Nanobody design against a LuxR-type helix-turn-helix domain

Alanine and glycine give a binder little to grip, while arginine and aspartate are costly to bury without a polar partner. This site on the HTH luxR-type domain-containing protein from Tessaracoccus combines both problems, with small helical residues and a few larger hydrophobic ones bordered by charges. All structures and binding effects here are computational predictions, not measurements.

Target sequence: MGQRLARYPGLVVAPNPVAGGVDGALTRRQREVLQALAEGGTMADVARRLVVSTETVRSTAKAAYKRLGAGDRAGALAIARARGLI

Starting nanobody: QVQLVESGGGSVQAGGSLRLSCAASGSSSSFKFNGWYRQAPGKQRELVAAIDGRNNTYYADFVKGRFTISRDNAKNTVYLQMNSLKPEDTAVYYCKAAEVDSATGEFTDEYWGQGTQVTVSS

Predicted structure:
């Protein structure tokens, strides 16, 4: 979770500067893509919001799915929510 | 009316094993999310393991290969095999079953068991 989670009282998480690293978690880019997907919309919609190609969103999402042990978008987002990553 | 019935908890010595079961009654279909959580006194509930409808699995880092989640869809039952138990695994273990929004991953139709105590003595 990011430092600006004001709607979660008592939860304070310092920014994690890990690029590509994990402590059972996701890279910063993977987390950004999952958070955008969790807000809804297609891969193309997310690509527009993040100013990247649709293929970049898709490949980043797939890598995130694999790290979470999930087989698809719904499963990955469910695991990420259950872990408090998004 | 869906109900989750947990069993298999109890007391064991460190290094021992337990197998938790979570049987779903009142539903003829499997869920897209099944998970085991635990909560120790004074701590937040945390995800231990999860399995989706295609048998993809997730394990928290603290599991370190000691636990295995599995599902028997014919029995609507999810298991957590816990080996090499440590005192820090002492907690109430809860199972969860839920449907999942395909776009957002939000849990819908959530059900929780009442919890089963696992106590690991040194």
């Amino acid at each position: 979770m990011g430092q600006r989670l004001a709607r979660y009282p008592g939860l304070v998480v310092a920014p994690n500067p890990v690029a590509g690293g994990v402590d059972g978690a996701l890279t910063r880019r993977q987390r950004e893509v999952l958070q955008a997907l969790a807000e809804g919309g297609t891969m193309a919609d997310v690509a527009r919001r993040l100013v990247v190609s649709t293929e970049t969103v898709r490949s980043t999402a797939k890598a995130a799915y694999k790290r979470l042990g999930a087989g698809d978008r719904a499963g990955a987002l469910a695991i990420a929510r259950a872990r408090g990553l998004i | 009316q869906v109900q989750l019935v947990e069993s298999g908890g109890g007391s064991v010595q460190a290094g021992g094993s337990l197998r938790l079961s979570c049987a779903a009654s009142g539903s003829s279909s499997s869920f897209k999310f099944n998970g085991w959580y635990r909560q120790a006194p004074g701590k937040q509930r945390e995800l231990v393991a999860a399995i989706d409808g295609r048998n993809n699995t997730y394990y928290a880092d603290f599991v370190k290969g000691r636990f295995t989640i599995s599902r028997d869809n014919a029995k609507n039952t999810v298991y957590l095999q816990m080996n090499s138990l440590k005192p820090e695994d002492t907690a109430v273990y809860y199972c969860k079953a839920a449907e999942v929004d395909s776009a957002t991953g939000e849990f819908t139709d959530e059900y929780w068991g009442q919890g089963t105590q696992v106590t690991v003595s040194s």

Numbering is sequential along each chain, not by an antibody scheme. Changes are always to the nanobody, and each mutant is made from and compared with the incumbent, the best design so far.

The first mutant changes Tyr58 to Asp and Thr104 to Glu. Tyr58, in CDR2, rests on target Ile79 and Arg83 and hydrogen-bonds to the latter. Thr104, in CDR3, touches target Ala38 and bonds through its backbone to target Arg81. The mutant badly underperforms in silico, with no reliable pose. Acids may look suited to nearby arginines, but probably replace nonpolar packing poorly.

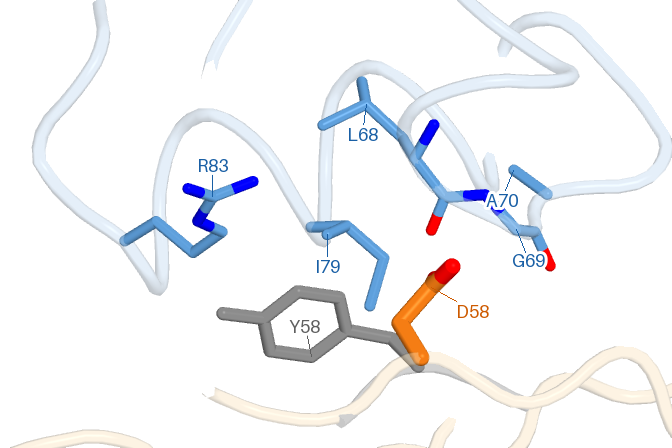
Tyr58 to Asp, overlaid on the earlier pose near target Ile79 and Arg83, with the old side chain gray, the new orange and target residues blue. These views use one predicted model apiece and draw its polar contacts as dashes; the text follows the consensus of the predictions, so the two can differ.

Next come Ala103 to Val and Glu106 to Asp, both in CDR3. The alanine's backbone hydrogen-bonds to target Arg73, and the glutamate lies against target Arg81. By the model, this mutant is less likely to bind, and its placement is uncertain. Valine's branching may strain the loop, or aspartate may fall short of the arginine.

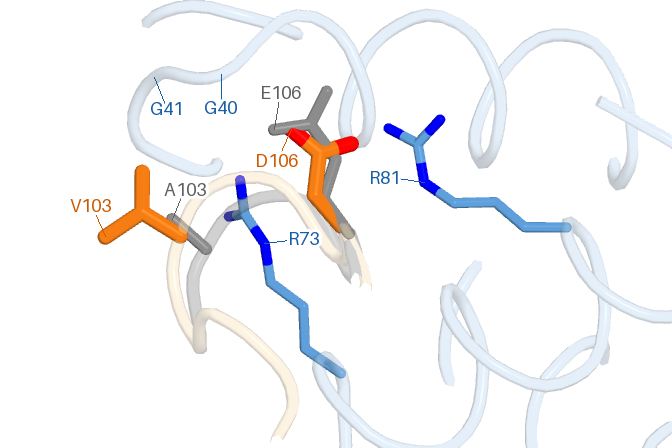
Ala103 to Val and Glu106 to Asp, overlaid on the earlier pose near target Arg73 and Arg81.

Tyr58 to His is combined with Ser102 to Glu and Gly105 to Ala. Ser102 grazes target Arg73 and Ala74, while Gly105 skims the target helix at Ala74, Leu77, Ala78 and Arg81. The set is predicted to destabilize the complex greatly, leaving no dependable pose. Even a methyl at 105 might crowd the helix, though no change is tested alone.

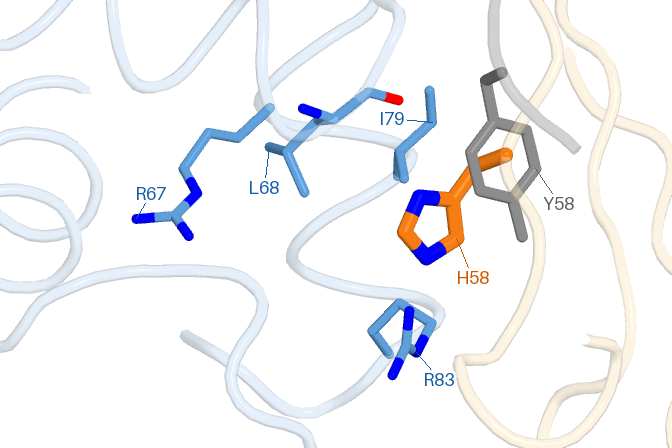
Tyr58 to His near target Leu68, Ile79 and Arg83.

Another mutant takes Tyr58 to Met and Asp101 to Val, where the aspartate only brushes target Ala74. It underperforms severely in silico and cannot be placed with confidence. Flexible methionine may be a poor substitute for a flat, hydrogen-bonding ring.

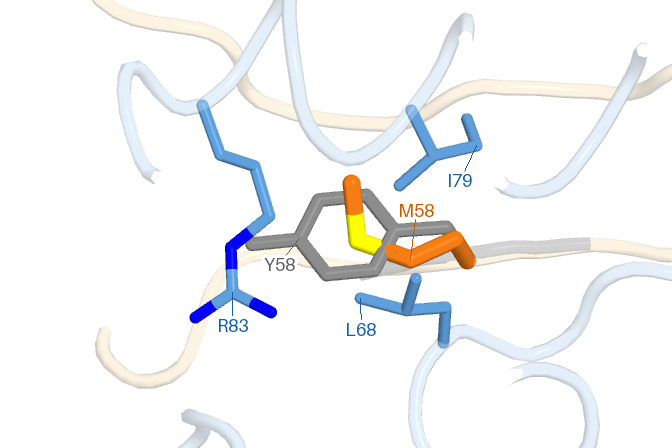
Tyr58 to Met, overlaid on the earlier pose near target Ile79 and Arg83.

Gly105 to Trp accompanies Phe107 to Met, replacing a CDR3 ring that sits on target Ala78 and Ala82. Binding becomes much less likely by the model, which finds no convincing pose. Tryptophan plausibly lacks room where glycine approaches the helix.

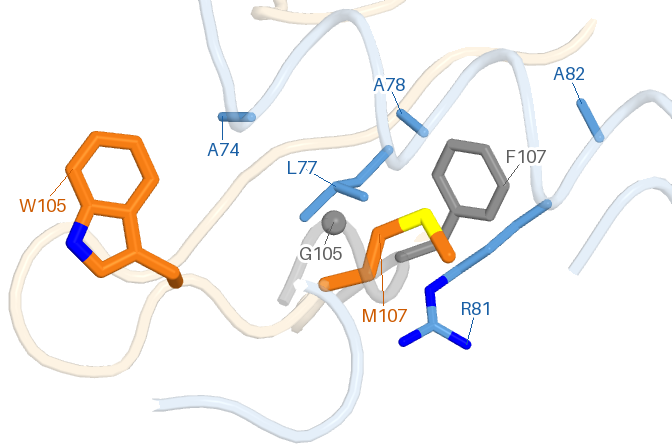
Gly105 to Trp and Phe107 to Met, overlaid on the earlier pose near target Ala78, Arg81 and Ala82.

Tyr58 to Phe, Ala103 to Asn and Thr104 to Gln alter residues that hydrogen-bond to target Arg83, Arg73 and Arg81, respectively. Strong destabilization is predicted, without a trustworthy pose. Phenylalanine lacks the tyrosine hydroxyl, but a disturbed CDR3 could equally be responsible.

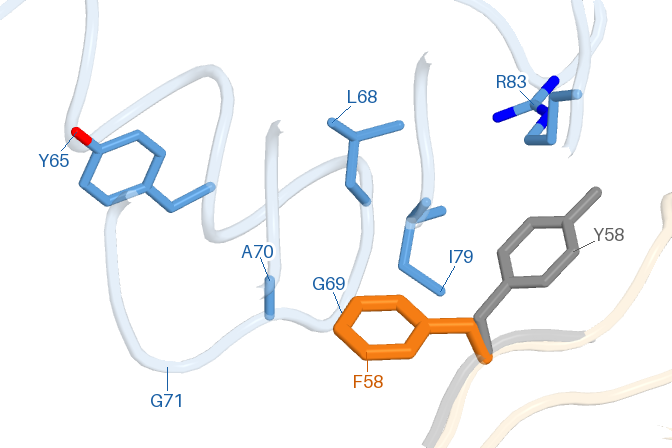
Tyr58 to Phe, overlaid on the earlier pose near target Leu68, Ile79 and Arg83.

Ala50 to Phe, Tyr58 to Ile and Val100 to Tyr redistribute bulk. Ala50, in CDR2, just reaches target Ile79, and Val100, in CDR3, covers target Ala74 and Ala78. This mutant heavily underperforms in silico, and its pose is unresolved. The new rings may hold the nanobody away from the helix.

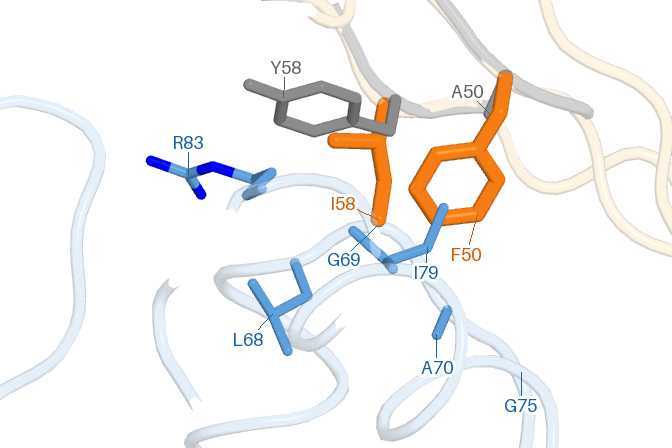
Ala50 to Phe and Tyr58 to Ile, overlaid on the earlier pose near target Gly75, Ile79 and Arg83.

Phe33 to Tyr comes with Arg54 to Val. The CDR1 phenylalanine leans on target Ile79 and Ala82, and the CDR2 arginine grazes target Gly71 and Asp72. The model finds binding far less likely and offers no firm pose. Possible costs are a buried hydroxyl and the loss of positive charge near the aspartate.

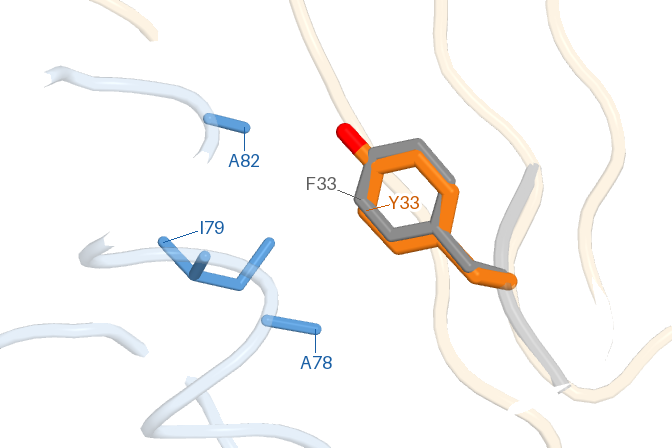
Phe33 to Tyr, overlaid on the earlier pose near target Ala78, Ile79 and Ala82.

Asp52 to Gln is paired with Ala103 to Arg. Asp52, in CDR2, lies near the like charge of target Asp72, and Ala103 has its backbone bond to target Arg73. The pair is predicted to stabilize the complex greatly, and the mutant becomes the incumbent. In a shifted pose, Gln52 and Arg103 touch and hydrogen-bond to the backbones of target Gly75 and Gly40, respectively. Nanobody Asn56 gains bonds to target Gly71 and Asp72. Arg103 keeps the backbone bond, though its charge now neighbors target Arg73. Relief of the acid repulsion and added reach at 103 may both help.

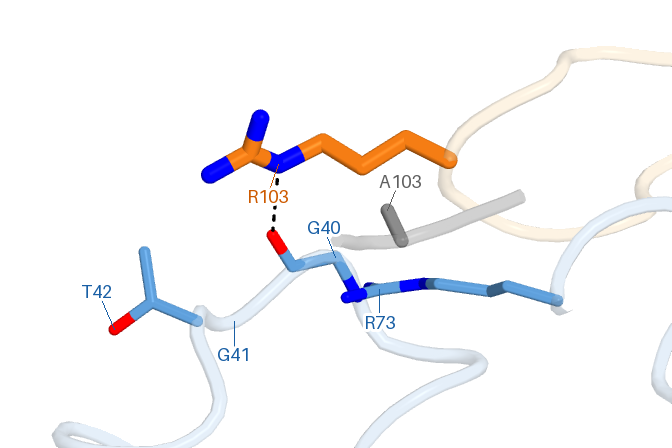
Ala103 to Arg near target Gly40 and Arg73.

Gln52 to Leu and Tyr59 to Val follow. The glutamine bonds to target Gly75, while the CDR2 tyrosine lies along target Ala14, Pro15 and Asn16, bonding to the Ala14 backbone. The mutant outperforms the incumbent in silico and replaces it. Leu52 nestles against target Ala70, Gly75 and Ile79, whereas Val59 makes no lasting contact. The pose moves again, and CDR1 Lys32 forms a salt bridge with target Asp72. These gains apparently outweigh the tyrosine's lost contacts.

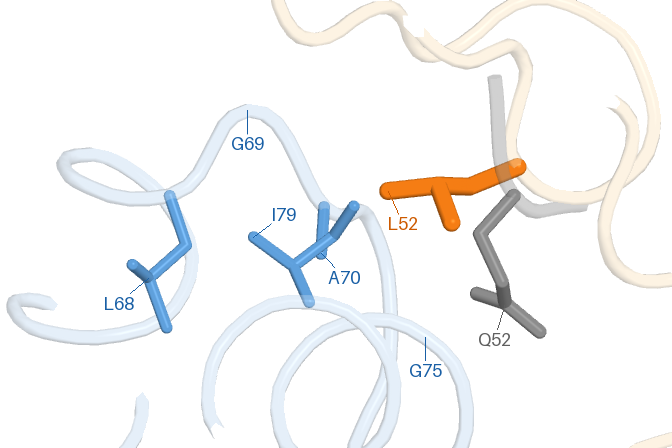
Gln52 to Leu near target Ala70, Gly75 and Ile79, with the old binder overlaid on the new pose.

Leu52 to Phe joins Arg103 to Ser and Glu106 to Tyr, at the contacts with target Ile79, Arg73 and Arg81, respectively. By the model, the result is far less likely to bind. Ser103 and Tyr106 keep their partners, but Phe52 leaves target Ala70 and Ile79 for Ala74 and Ala78. The pose shifts and the Lys32 salt bridge breaks, suggesting that the ring does not fit leucine's niche.

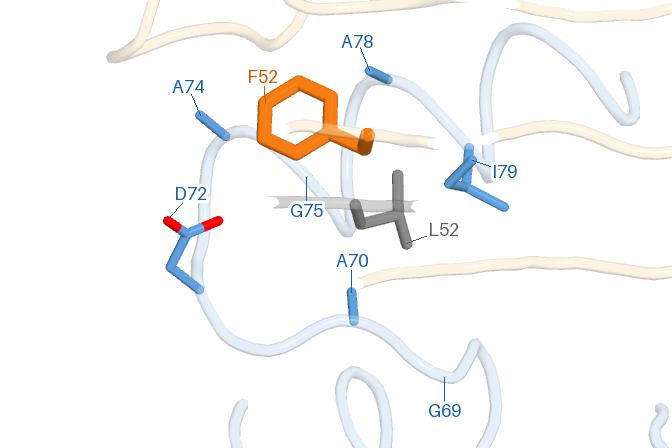
Leu52 to Phe near target Ala70, Gly75, Ala78 and Ile79.

Tyr58 to Arg and Asp101 to Ser replace the ring on target Ile79 and Arg83 and the acid beside target Ala74. This mutant underperforms in silico. Arg58 keeps target Ile79 and bonds to the target Leu68 backbone but loses target Arg83, perhaps through repulsion. Ser101 remains marginal, and the shifted pose costs Asn56 its contact with target Ala70 and Glu106 its contact with target Arg81.

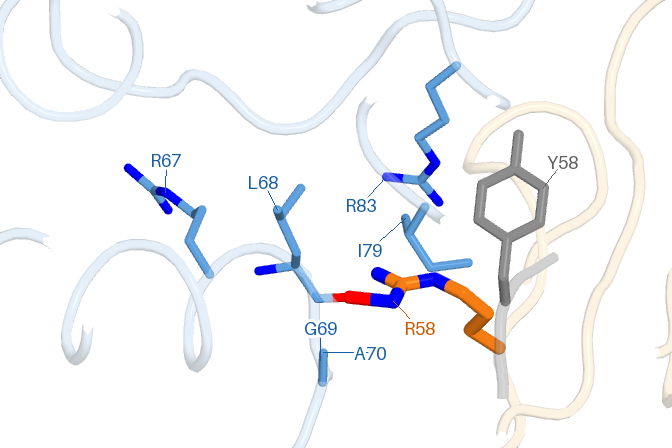
Tyr58 to Arg near target Leu68, Ile79 and Arg83.

Ala50 to Val and Tyr58 to Trp enlarge residues facing target Ile79. Predicted stability is about unchanged, so the incumbent stays. Both new side chains touch that isoleucine, and Trp58 also covers target Arg83, without the hydrogen bond. Phe107 loses target Ala78 and Ala82, so packing seems to be traded rather than added.

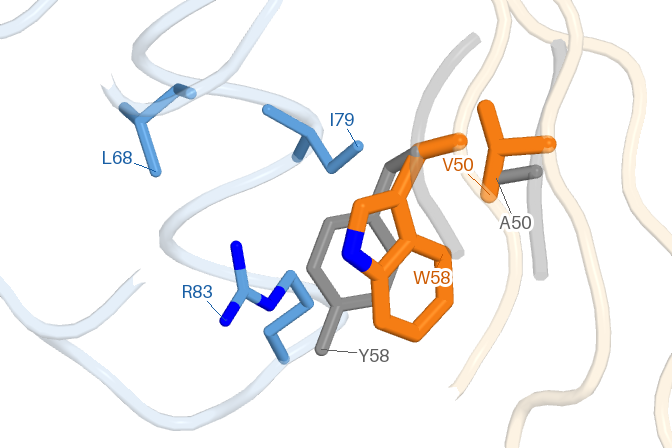
Ala50 to Val and Tyr58 to Trp near target Ile79 and Arg83.

Tyr58 to His returns, with Ser102 to Leu and Arg103 to Leu. The tyrosine still bonds to target Arg83, while Ser102 and Arg103 flank target Arg73. The combination is predicted to stabilize the complex and becomes the incumbent. His58 keeps the packing on target Ile79 and Arg83 and bonds to the target Leu68 backbone. Leu103 retains the backbone bond and lies against target Arg73, plausibly exchanging repulsion for packing. Leu102 hardly makes contact. Histidine's earlier showing therefore probably reflected its companion changes or the older interface.

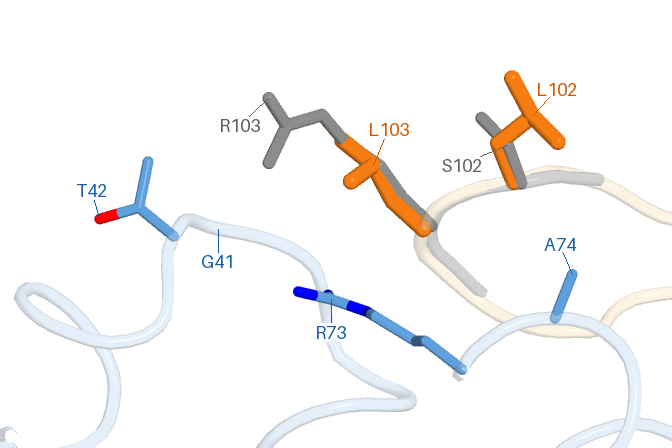
Ser102 to Leu and Arg103 to Leu near target Arg73 and Ala74.

Lys32 to Gln and Leu102 to Ser replace the salt-bridge partner of target Asp72 and a light contact with target Arg73 and Ala74. The model rates the mutant less likely to bind. Gln32 finds no steady partner, while Ser102 touches as little as leucine did, making the lost salt bridge the likelier cause.

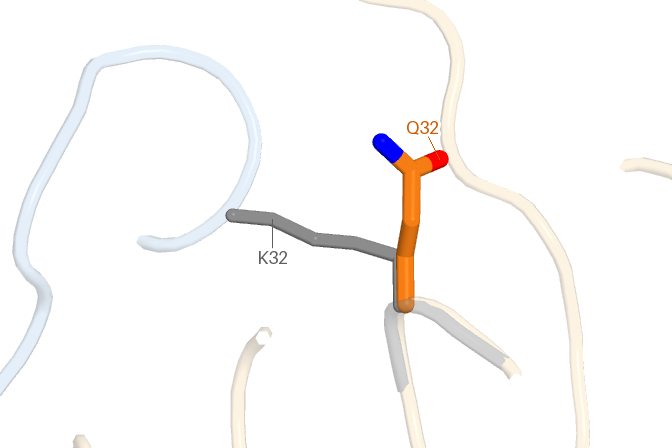
Lys32 to Gln, with the old binder overlaid on the new pose and no target residue close enough to draw.

Leu103 to Val and Thr104 to Val affect residues whose backbones bond to target Arg73 and Arg81. The mutant underperforms by a wide margin in silico, with no credible pose. Valine has less reach than leucine and lacks threonine's hydroxyl, and either difference could unsettle the loop.

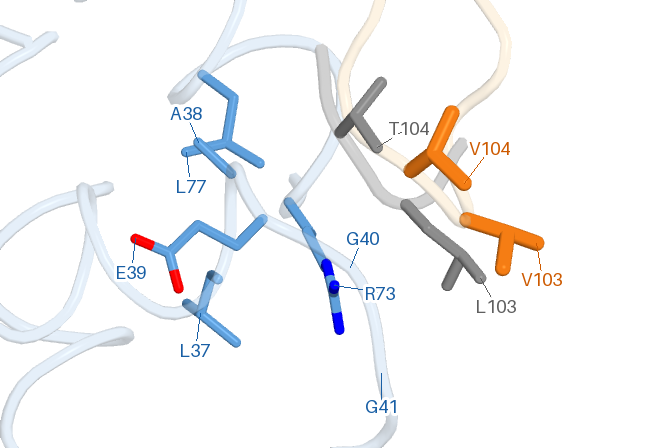
Leu103 to Val and Thr104 to Val, overlaid on the earlier pose near target Ala38 and Arg73.

Asn56 to Val, Thr57 to Asn and Gly105 to Trp span CDR2 and CDR3. Asn56 rests on target Ala70, Thr57 brushes target Leu68 and Gly69, and Gly105 skims the helix. The complex is predicted to be much less stable, and no clear pose emerges. Crowding at 105 is again a suspect.

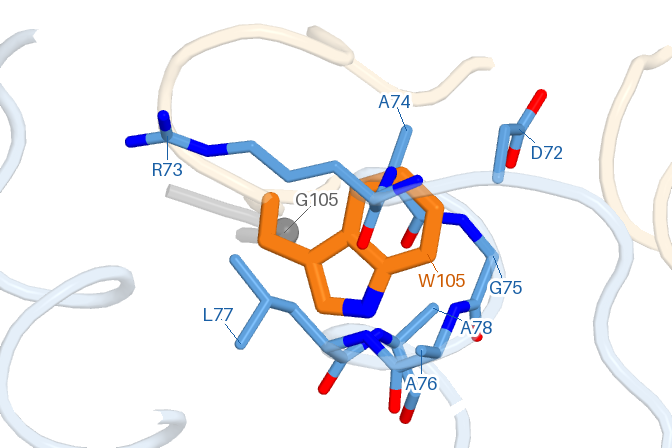
Gly105 to Trp, overlaid on the earlier pose near target Ala74, Leu77 and Ala78.

Leu102 to Val, Thr104 to Val and Gly105 to Ser alter the CDR3 stretch facing target Ala38, Ala74 and Arg81. Binding is far less likely by the model, and the pose is indeterminate. The loop may need threonine's hydroxyl or glycine's small size and backbone freedom.

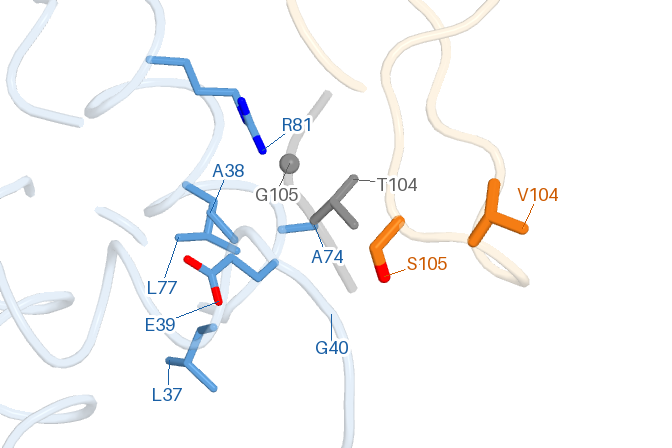
Thr104 to Val and Gly105 to Ser, overlaid on the earlier pose near target Ala38, Leu77 and Arg81.

The best design carries Leu52, His58, Val59, Leu102 and Leu103. It far outperforms the start in silico, with a confidently predicted interface.

Final sequence: QVQLVESGGGSVQAGGSLRLSCAASGSSSSFKFNGWYRQAPGKQRELVAAILGRNNTHVADFVKGRFTISRDNAKNTVYLQMNSLKPEDTAVYYCKAAEVDLLTGEFTDEYWGQGTQVTVSS

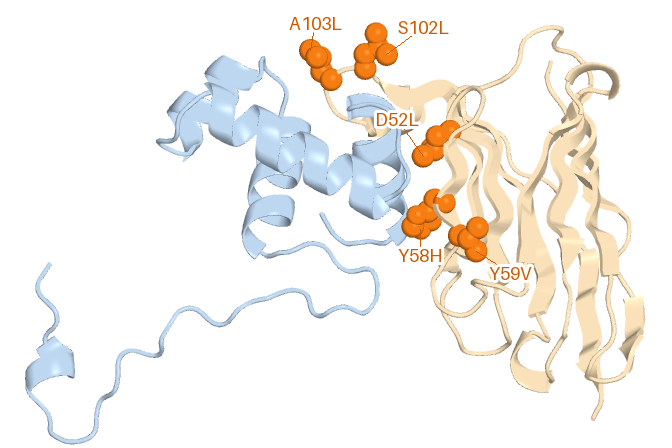
The final complex, with target pale blue, binder pale orange and side chains that differ from the start as orange spheres.

The predictions favor fitted nonpolar packing with polar anchors at the edges. Leucine at 52 suits target Ala70, Gly75 and Ile79, and Val100 and Phe107 cover the target's helical alanines. Position 58 does best with a ring able to hydrogen-bond, such as histidine, against target Ile79 and Arg83. Lys32 answers target Asp72, Leu103 lies along target Arg73, and Thr104 and Glu106 hold target Arg81.

They disfavor an acid or bulky ring at 52, valine at 103, and loss of the charge at 32. Thr104 and Gly105 appear best left alone, since every mutant altering either is predicted to bind far less well. All changes came in groups, so these preferences for single positions remain inferences.